# Sequence edits in a nanobody against an AlpA family transcriptional regulator from Halomonas

The target is an AlpA family transcriptional regulator from Halomonas; the sequence used may be one domain of it.

Target sequence: MSIVEKEDRYLTDLCICKRYKISRSTVWRWIKDGVIPPPIRIGPRAVRWRLSVLVAWERTLPSGSPAFNLAKRKH

Starting nanobody sequence: QVQLQESGGGLVQAGGSLRLSCAVSGISVSRAYMYWYRQAPGKQRELVAIIMTNGRTFYADSAKGRFTISRDNTKNTVYLQMDNLKPEDTAVYYCNAIVSFDEYWGQGTQVTVSS

The two are predicted to dock like this:
Amino acid sequence: MSIVEKEDRYLTDLCICKRYKISRSTVWRWIKDGVIPPPIRIGPRAVRWRLSVLVAWERTLPSGSPAFNLAKRKH
Amino acid sequence: QVQLQESGGGLVQAGGSLRLSCAVSGISVSRAYMYWYRQAPGKQRELVAIIMTNGRTFYADSAKGRFTISRDNTKNTVYLQMDNLKPEDTAVYYCNAIVSFDEYWGQGTQVTVSS
């Protein structure tokens, strides 16, 4: 089944850190706590976030949310 | 081994309601991130709703206020209650699960909303 593969980008946890200006430990705590969509496995020791999933999730957040505001910044 | 099977689609008039079901086997929905996506003809697949492992829910703007995602851990099933349906909701609806970073997709169920 083909879903969103043509223009999708796959982000590392470091990319997530930069995008939301949070620590690596916060990224993994957010996954555990159900705050952020999880990554998917793309290799034996490699998990990545689909950018399209993160963008869709960001649009569900209240506009005043710190995570939402940080995600909209382009730095 | 892991299977997701959607049901509950069909033809409904605008303003009507449908409840979609995603029956899951091979994994526990309580340990999964569960998603509903939809794909209208000629369009890219888009996110509709998410229910996280802790039960927290998120909705796309097009679904907010009209659709409700839920799950029943006893029946190992995820639902999408769709109210006040509009012709633009016409699409194939897909169930999607992520468990321990492995992703699974259902085959889809057609929803058609007539004016």

Structures and outcomes alike are computed, by comparing modelled interfaces, and none is measured. Residues are numbered sequentially along each chain, not by an antibody scheme.

1. When you put S100F + E103R into the starting binder, predicted affinity for the target falls sharply. Both positions lie in CDR3. In the starting design, the backbone of S100 hydrogen-bonds to target R41, while E103 lies against I40 and forms a salt bridge with R50. The edited binder has no reliable placement, so its new contacts cannot be read. One inference is that R103 would bring a positive charge towards the equally positive R50. The starting design remains the baseline.

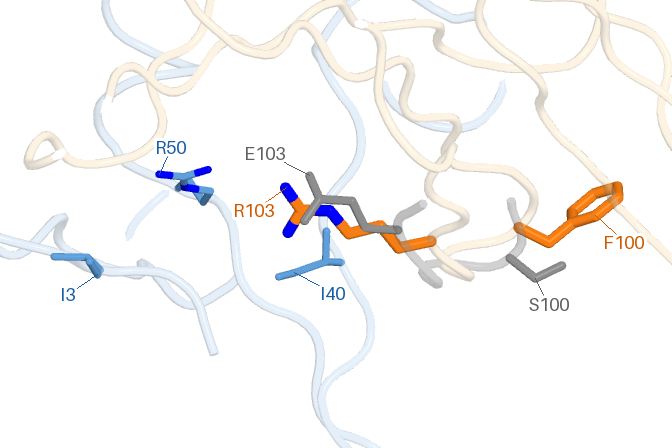
Edits S100F and E103R, with the old side chains in gray, the new ones in orange and target residues I3, I40 and R50 in blue. Dashes in these pictures mark polar contacts in a single prediction; the text goes by what most predictions agree on, which may be fewer bonds.

2. Computed for F58L + E103Q: tighter binding to the target. In CDR2, L58 keeps the contacts F58 has with W57 and T60 on a target helix. In CDR3, Q103 still touches I40 but exchanges the salt bridge with R50 for a hydrogen bond. The whole pose shifts: binder Y35 and L47 now reach target V53, and Y37 hydrogen-bonds to R50, while R45 leaves M1 and I3. The added contacts may explain the gain, though neither edit can be credited alone. Both are carried forward.

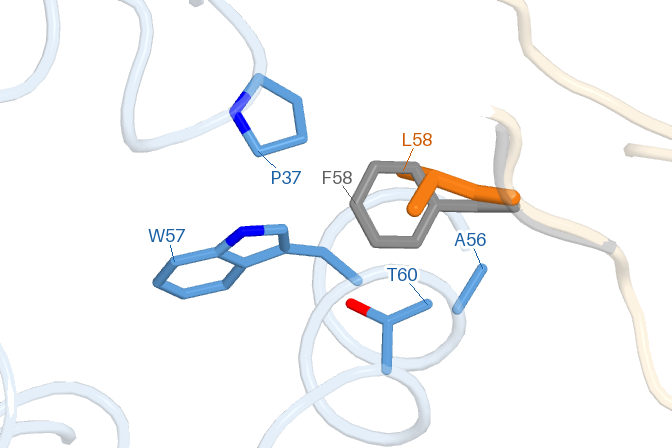
Edit F58L near target residues P37, A56, W57 and T60, with the old binder laid onto the new pose.

3. S28T + L58A is predicted to strengthen binding to the target. Position 28, in CDR1, has no steady contact with the target before or after. In CDR2, L58 lies against W57 and T60, whereas the much smaller A58 rests on A56 instead. That is less side chain at the interface, not more, so the contacts do not explain the improvement. Both edits join the baseline, and their separate effects remain unknown.

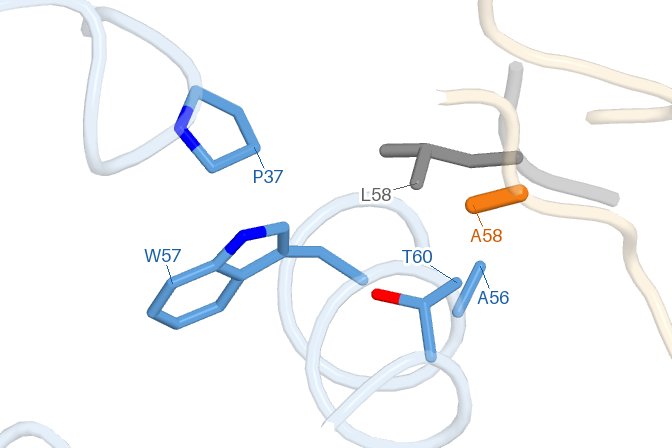
Edit L58A near target residues P37, A56, W57 and T60.

4. When you put Y33W + D102E + Q103E into the binder, predicted affinity for the target rises. In CDR1, Y33 touches only P38, but W33 spans I36, P37 and P38 in the target's loop and reaches W57 on the helix. In CDR3, E102 loses the salt bridge D102 has with R41, while E103 restores the one with R50. A plausible reason for the gain is the larger aromatic surface that tryptophan offers to the prolines, although the edits are not separated. All three are carried forward.

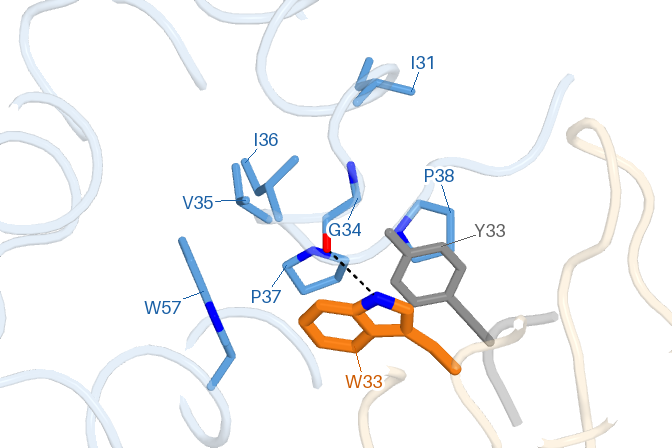
Edit Y33W near target residues I31, G34, V35, I36, P37, P38 and W57.

5. Computed for Y35K + F101W: much weaker binding to the target. In CDR1, K35 still lies against V53, as Y35 does. In CDR3, W101 keeps the contacts of F101 with W28, I31, P39 and R41, keeps the backbone pairing with R41 and adds V47. W33, however, loses I36, and Y37 loses R50. The likelier problem is lysine's positive charge beside a nonpolar valine, but this design does not isolate it. The baseline stands.

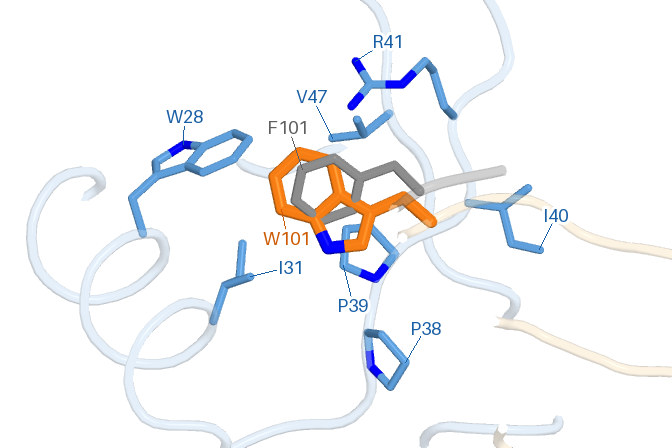
Edit F101W near target residues W28, I31, P38, P39, I40, R41 and V47.

6. I98N + F101P is predicted to leave binding to the target about unchanged. Both edits are in CDR3. I98 rests on P38 and I40; N98 keeps P38, loses I40 and hydrogen-bonds to the target backbone at P38 and P39. P101 gives up W28, I31 and P39 but holds the backbone pairing with R41 and touches V47. The polar bonds of asparagine may offset some lost nonpolar contact. The baseline stays as it is.

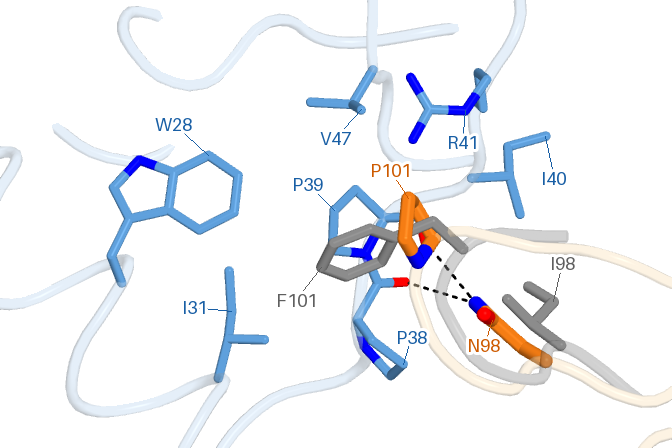
Edits I98N and F101P near target residues W28, I31, P38, P39, I40, R41 and V47.

7. When you put Y35R + R56Y into the binder, predicted affinity for the target falls sharply. In CDR1, Y35 rests on V53, while R35 sits close to the target's own R50. In CDR2, the R56 side chain hydrogen-bonds to the target backbone at T60; Y56 merely grazes P62. The pose also shifts. Repulsion between two positive charges at R35 and R50 is a reasonable inference, with the lost hydrogen bond a possible contributor. Neither edit is kept.

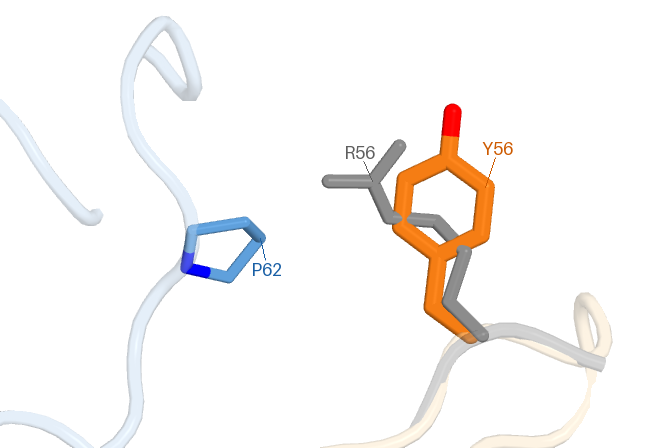
Edit R56Y near target residue P62, with the old binder laid onto the new pose.

8. Computed for W33Y + T57A + A58F: much weaker binding to the target. In CDR1, Y33 retains P38 but loses the contacts W33 has with I36, P37 and W57. In CDR2, A57 loses a faint touch on T60, and F58 takes up W57 and T60 in place of A56. M52 then leaves those same two residues for P37. The smaller aromatic surface at position 33 probably costs contact, but the three edits cannot be ranked. The baseline is unchanged.

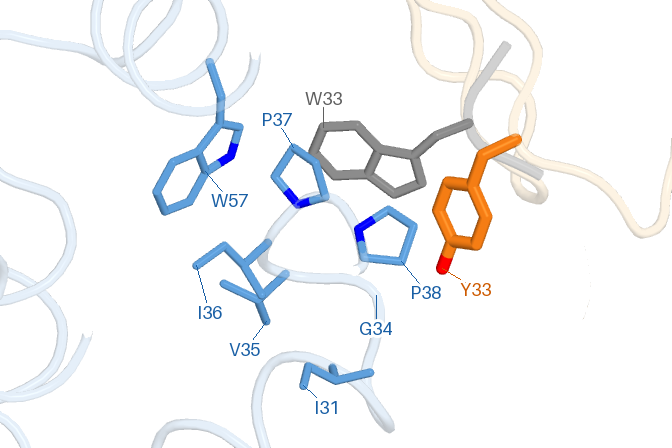
Edit W33Y near target residues I31, G34, V35, I36, P37, P38 and W57.

9. Y35I + F101E is predicted to weaken binding to the target. I35 only skims V53 and R50, where Y35 rests firmly on V53. E101 gains a salt bridge with R41 and keeps the backbone pairing there, yet it abandons W28, I31 and P39. One inference is that a charged side chain suits these nonpolar neighbors poorly, even with R41 at hand. The edits are dropped, with the share of each unresolved.

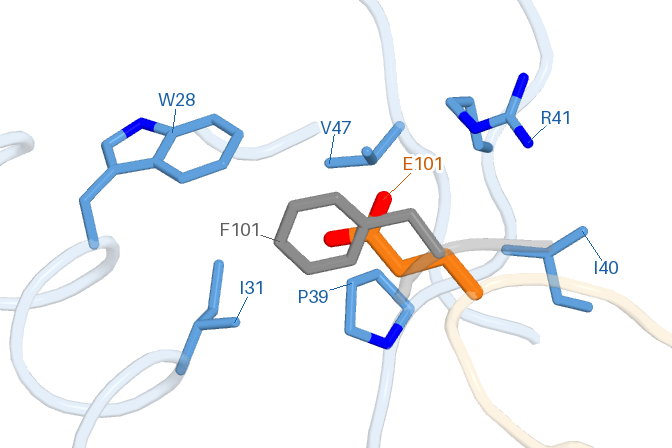
Edit F101E near target residues W28, I31, P39, I40, R41 and V47.

10. When you put M52V + T57S + I98V into the binder, predicted affinity for the target falls. In CDR2, M52 lies against W57 and T60, but the shorter V52 only brushes them. S57 keeps the faint touch of T57 on T60, and V98, in CDR3, keeps P38 and I40. The reduced reach of valine at position 52 is the clearest change and a possible cause, though Y37 also loses R50. The baseline is retained.

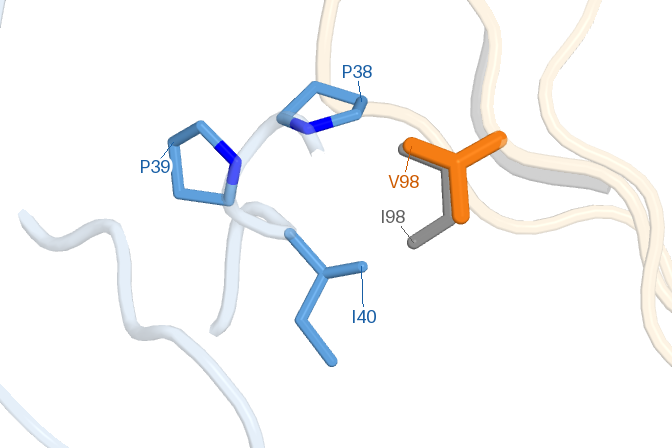
Edit I98V near target residues P38, P39 and I40.

11. Computed for F101D + E103I: weaker binding to the target. D101 forms a salt bridge with R41 and keeps the backbone pairing, but loses the contacts of F101 with W28, I31 and P39. I103 still rests on I40 without the salt bridge E103 has with R50. Y37 and N96 now hydrogen-bond to R50, evidently without making up the difference. Losing a charge partner for R50 may matter, but both CDR3 edits could contribute. Neither is carried forward.

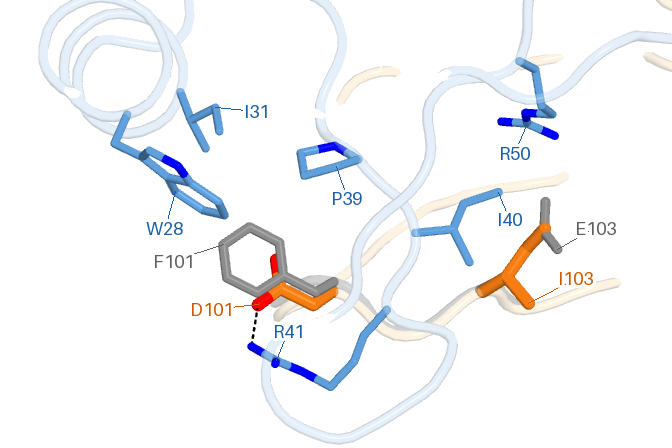
Edits F101D and E103I near target residues W28, I31, P39, I40, R41 and R50.

12. T57I + I98M is predicted to weaken binding to the target. I57 touches T60 as faintly as T57 does, and M98 rests on P38 and I40 just as I98 does. The only listed loss is the contact between binder M52 and target T60. That is little to set against the result, so the contacts leave it largely unexplained. The baseline continues without either edit.

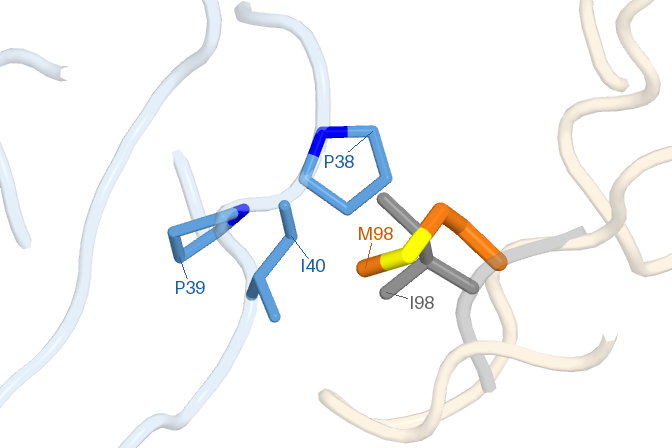
Edit I98M near target residues P38, P39 and I40.

13. When you put Y35V + F101L into the binder, predicted affinity for the target falls sharply. V35 has no steady target contact, so the contact of Y35 with V53 disappears. L101 keeps P39, R41 and the backbone pairing but loses W28 and I31. L47 and I50 also leave V53, and I98 leaves I40. Two smaller nonpolar side chains probably fill the interface less well, though their effects are not separated. The baseline remains.

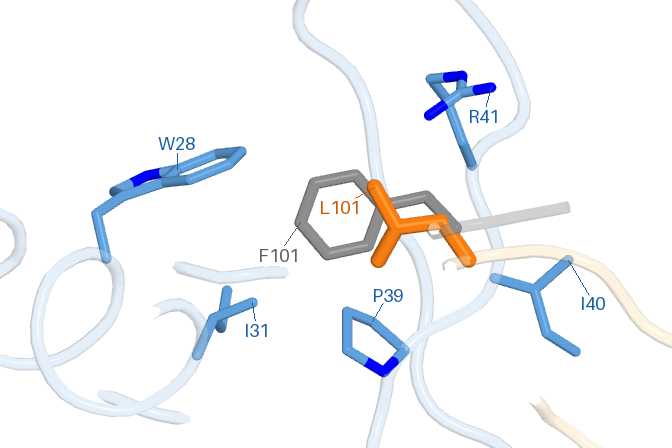
Edit F101L near target residues W28, I31, P39, I40 and R41.

14. Computed for R56T + T57L: nearly unaltered binding to the target. Both positions are in CDR2. R56 hydrogen-bonds through its side chain to the target backbone at T60, whereas T56 rests directly against T60. L57 touches T60 as faintly as T57 does. The new contact may compensate for the lost hydrogen bond, keeping this edge of the interface about as favorable. The edits are not adopted.

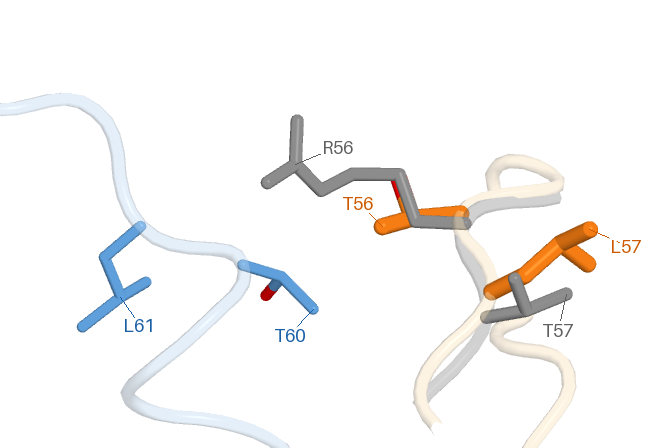
Edits R56T and T57L near target residues T60 and L61.

15. Y35L + Y59S + F101E is predicted to weaken binding to the target strongly. L35 only grazes V53. In CDR2, Y59 lightly touches A56 and R59, while S59 hydrogen-bonds to R59 through its backbone. E101 again pairs with R41 but loses W28, I31 and P39. As with the earlier acids at position 101, a charge among nonpolar residues is a plausible cost, but three edits share the result. The baseline is kept.

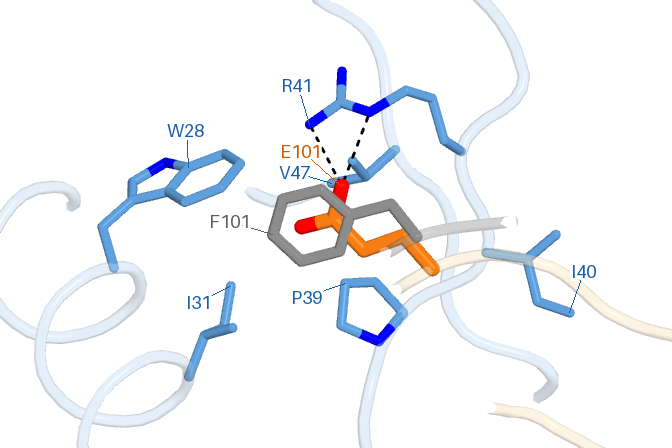
Edit F101E near target residues W28, I31, P39, I40, R41 and V47.

16. When you put Y35F + Y59T + I98L into the binder, predicted affinity for the target falls sharply. F35 still rests on V53, and L98 still touches P38 and I40. T59 loses the light contacts Y59 has with A56 and R59. This looks small beside so large a drop, and the contacts do not account for it. Phenylalanine lacks the hydroxyl of tyrosine, but no listed contact shows that group at work. None of the edits is kept.

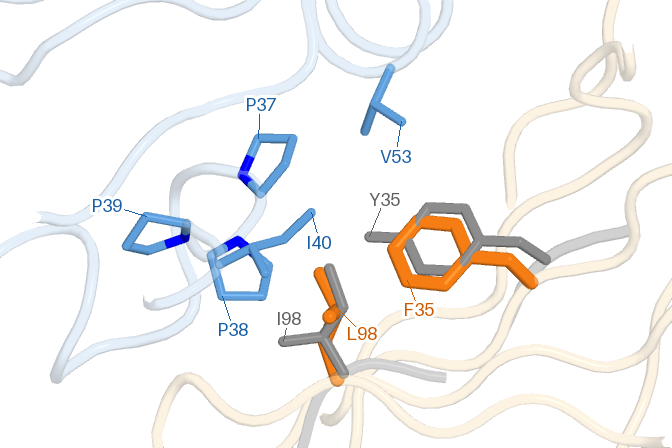
Edits I98L and Y35F near target residues P37, P38, P39, I40 and V53.

17. Computed for I50V + I98P: weaker binding to the target. In CDR2, I50 rests on V53, while the shorter V50 barely meets A56. In CDR3, P98 holds P38 but loses I40. Y37 also loses its contact with R50. Less nonpolar surface at both edited positions is a fair inference for the decline, without dividing it between them. The baseline does not change.

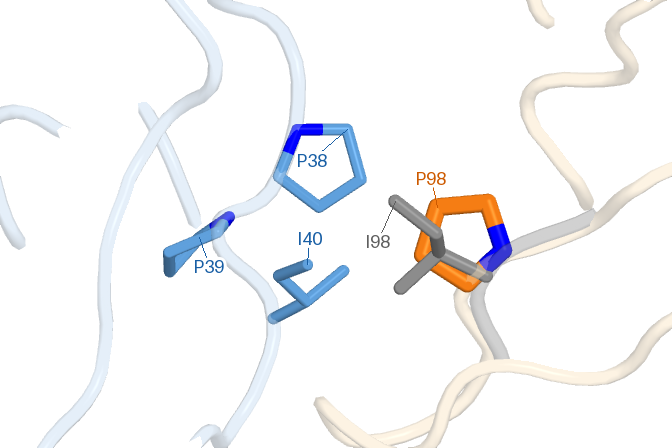
Edit I98P near target residues P38, P39 and I40.

18. A58I + F101W is predicted to weaken binding to the target. I58 reaches W57 and T60 as well as A56, and W101 adds V47 to everything F101 touches. Against these gains, M52 loses both W57 and T60, I50 loses V53, and R56 comes near the positively charged R73. The bulk of I58 may displace M52, so that added contacts replace existing ones. Neither edit enters the baseline.

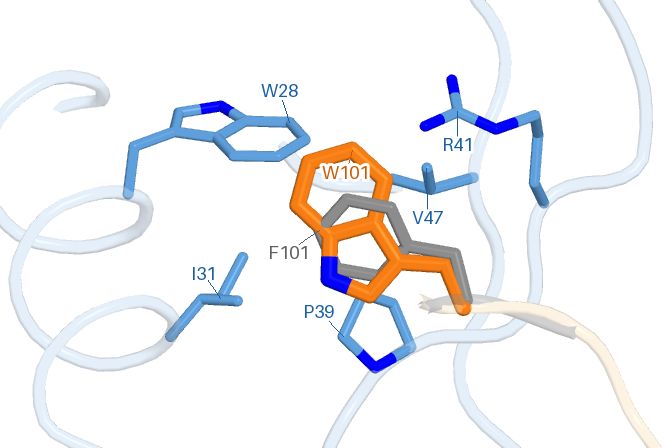
Edit F101W near target residues W28, I31, P39, R41 and V47.

19. When you put Y59G + I98Y into the binder, predicted affinity for the target falls sharply. G59 has no side chain to keep the light contacts of Y59 with A56 and R59. Y98 holds P38 and I40, adds P39 and hydrogen-bonds to R50, yet F101 loses its backbone pairing with R41. The larger ring at position 98 may disturb its neighbors in CDR3, but Y59G could also contribute. The baseline stays in place.

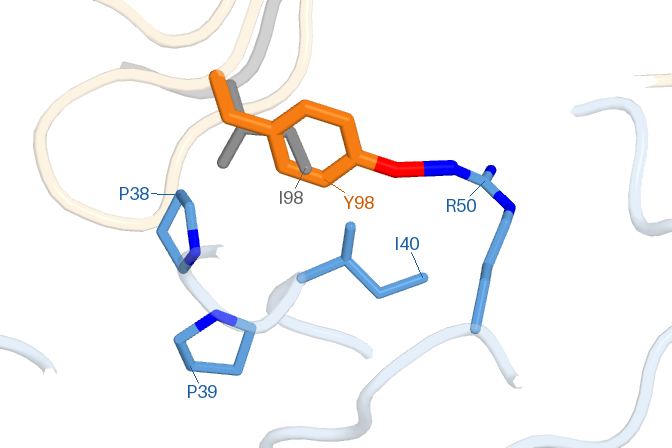
Edit I98Y near target residues P38, P39, I40 and R50.

The best design overall is the one from paragraph 4, predicted to bind far better than the start. It differs by S28T, Y33W, F58A and D102E; position 103 is glutamate again.

Final nanobody sequence: QVQLQESGGGLVQAGGSLRLSCAVSGITVSRAWMYWYRQAPGKQRELVAIIMTNGRTAYADSAKGRFTISRDNTKNTVYLQMDNLKPEDTAVYYCNAIVSFEEYWGQGTQVTVSS

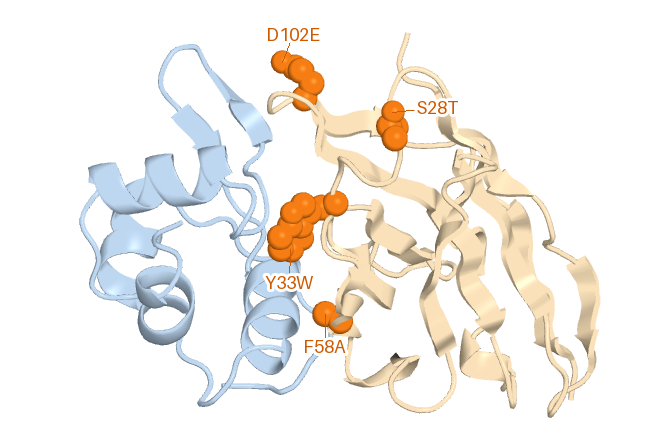
The whole final complex, with the target in pale blue, the binder in pale orange and the side chains that differ from the start as orange spheres.

What this target wants, as far as the predictions show, is a mostly nonpolar binder surface with a few well-placed polar groups. They favor a broad aromatic at position 33, where W33 covers the target's proline loop and W57. They favor Y35 beside V53: every replacement tried there accompanies a decline, including F35, which keeps that contact. Position 58 appears to suit a small residue, since A58 leaves M52 in touch with W57 and T60, and both bulkier replacements of it come with losses.

In CDR3, I98 serves P38 and I40, and F101 serves W28, I31, P39 and R41. Most replacements at either position accompany weaker predicted binding, but N98 with P101 performs about as well, so neither original side chain is proven essential. E103 suits positively charged R50, though Q103 also appears in an improved design. Positions 56 and 57 look more tolerant, as T56 with L57 holds level. Y59 is best kept, with the caution that its replacements were never tried alone.

The predictions advise against positive charge at 35 or 103, near R50, against acids at 101 despite the salt bridge they form with R41, and against extra bulk at 58. Nearly all these lessons come from combined edits, so single edits would be the clearest next test.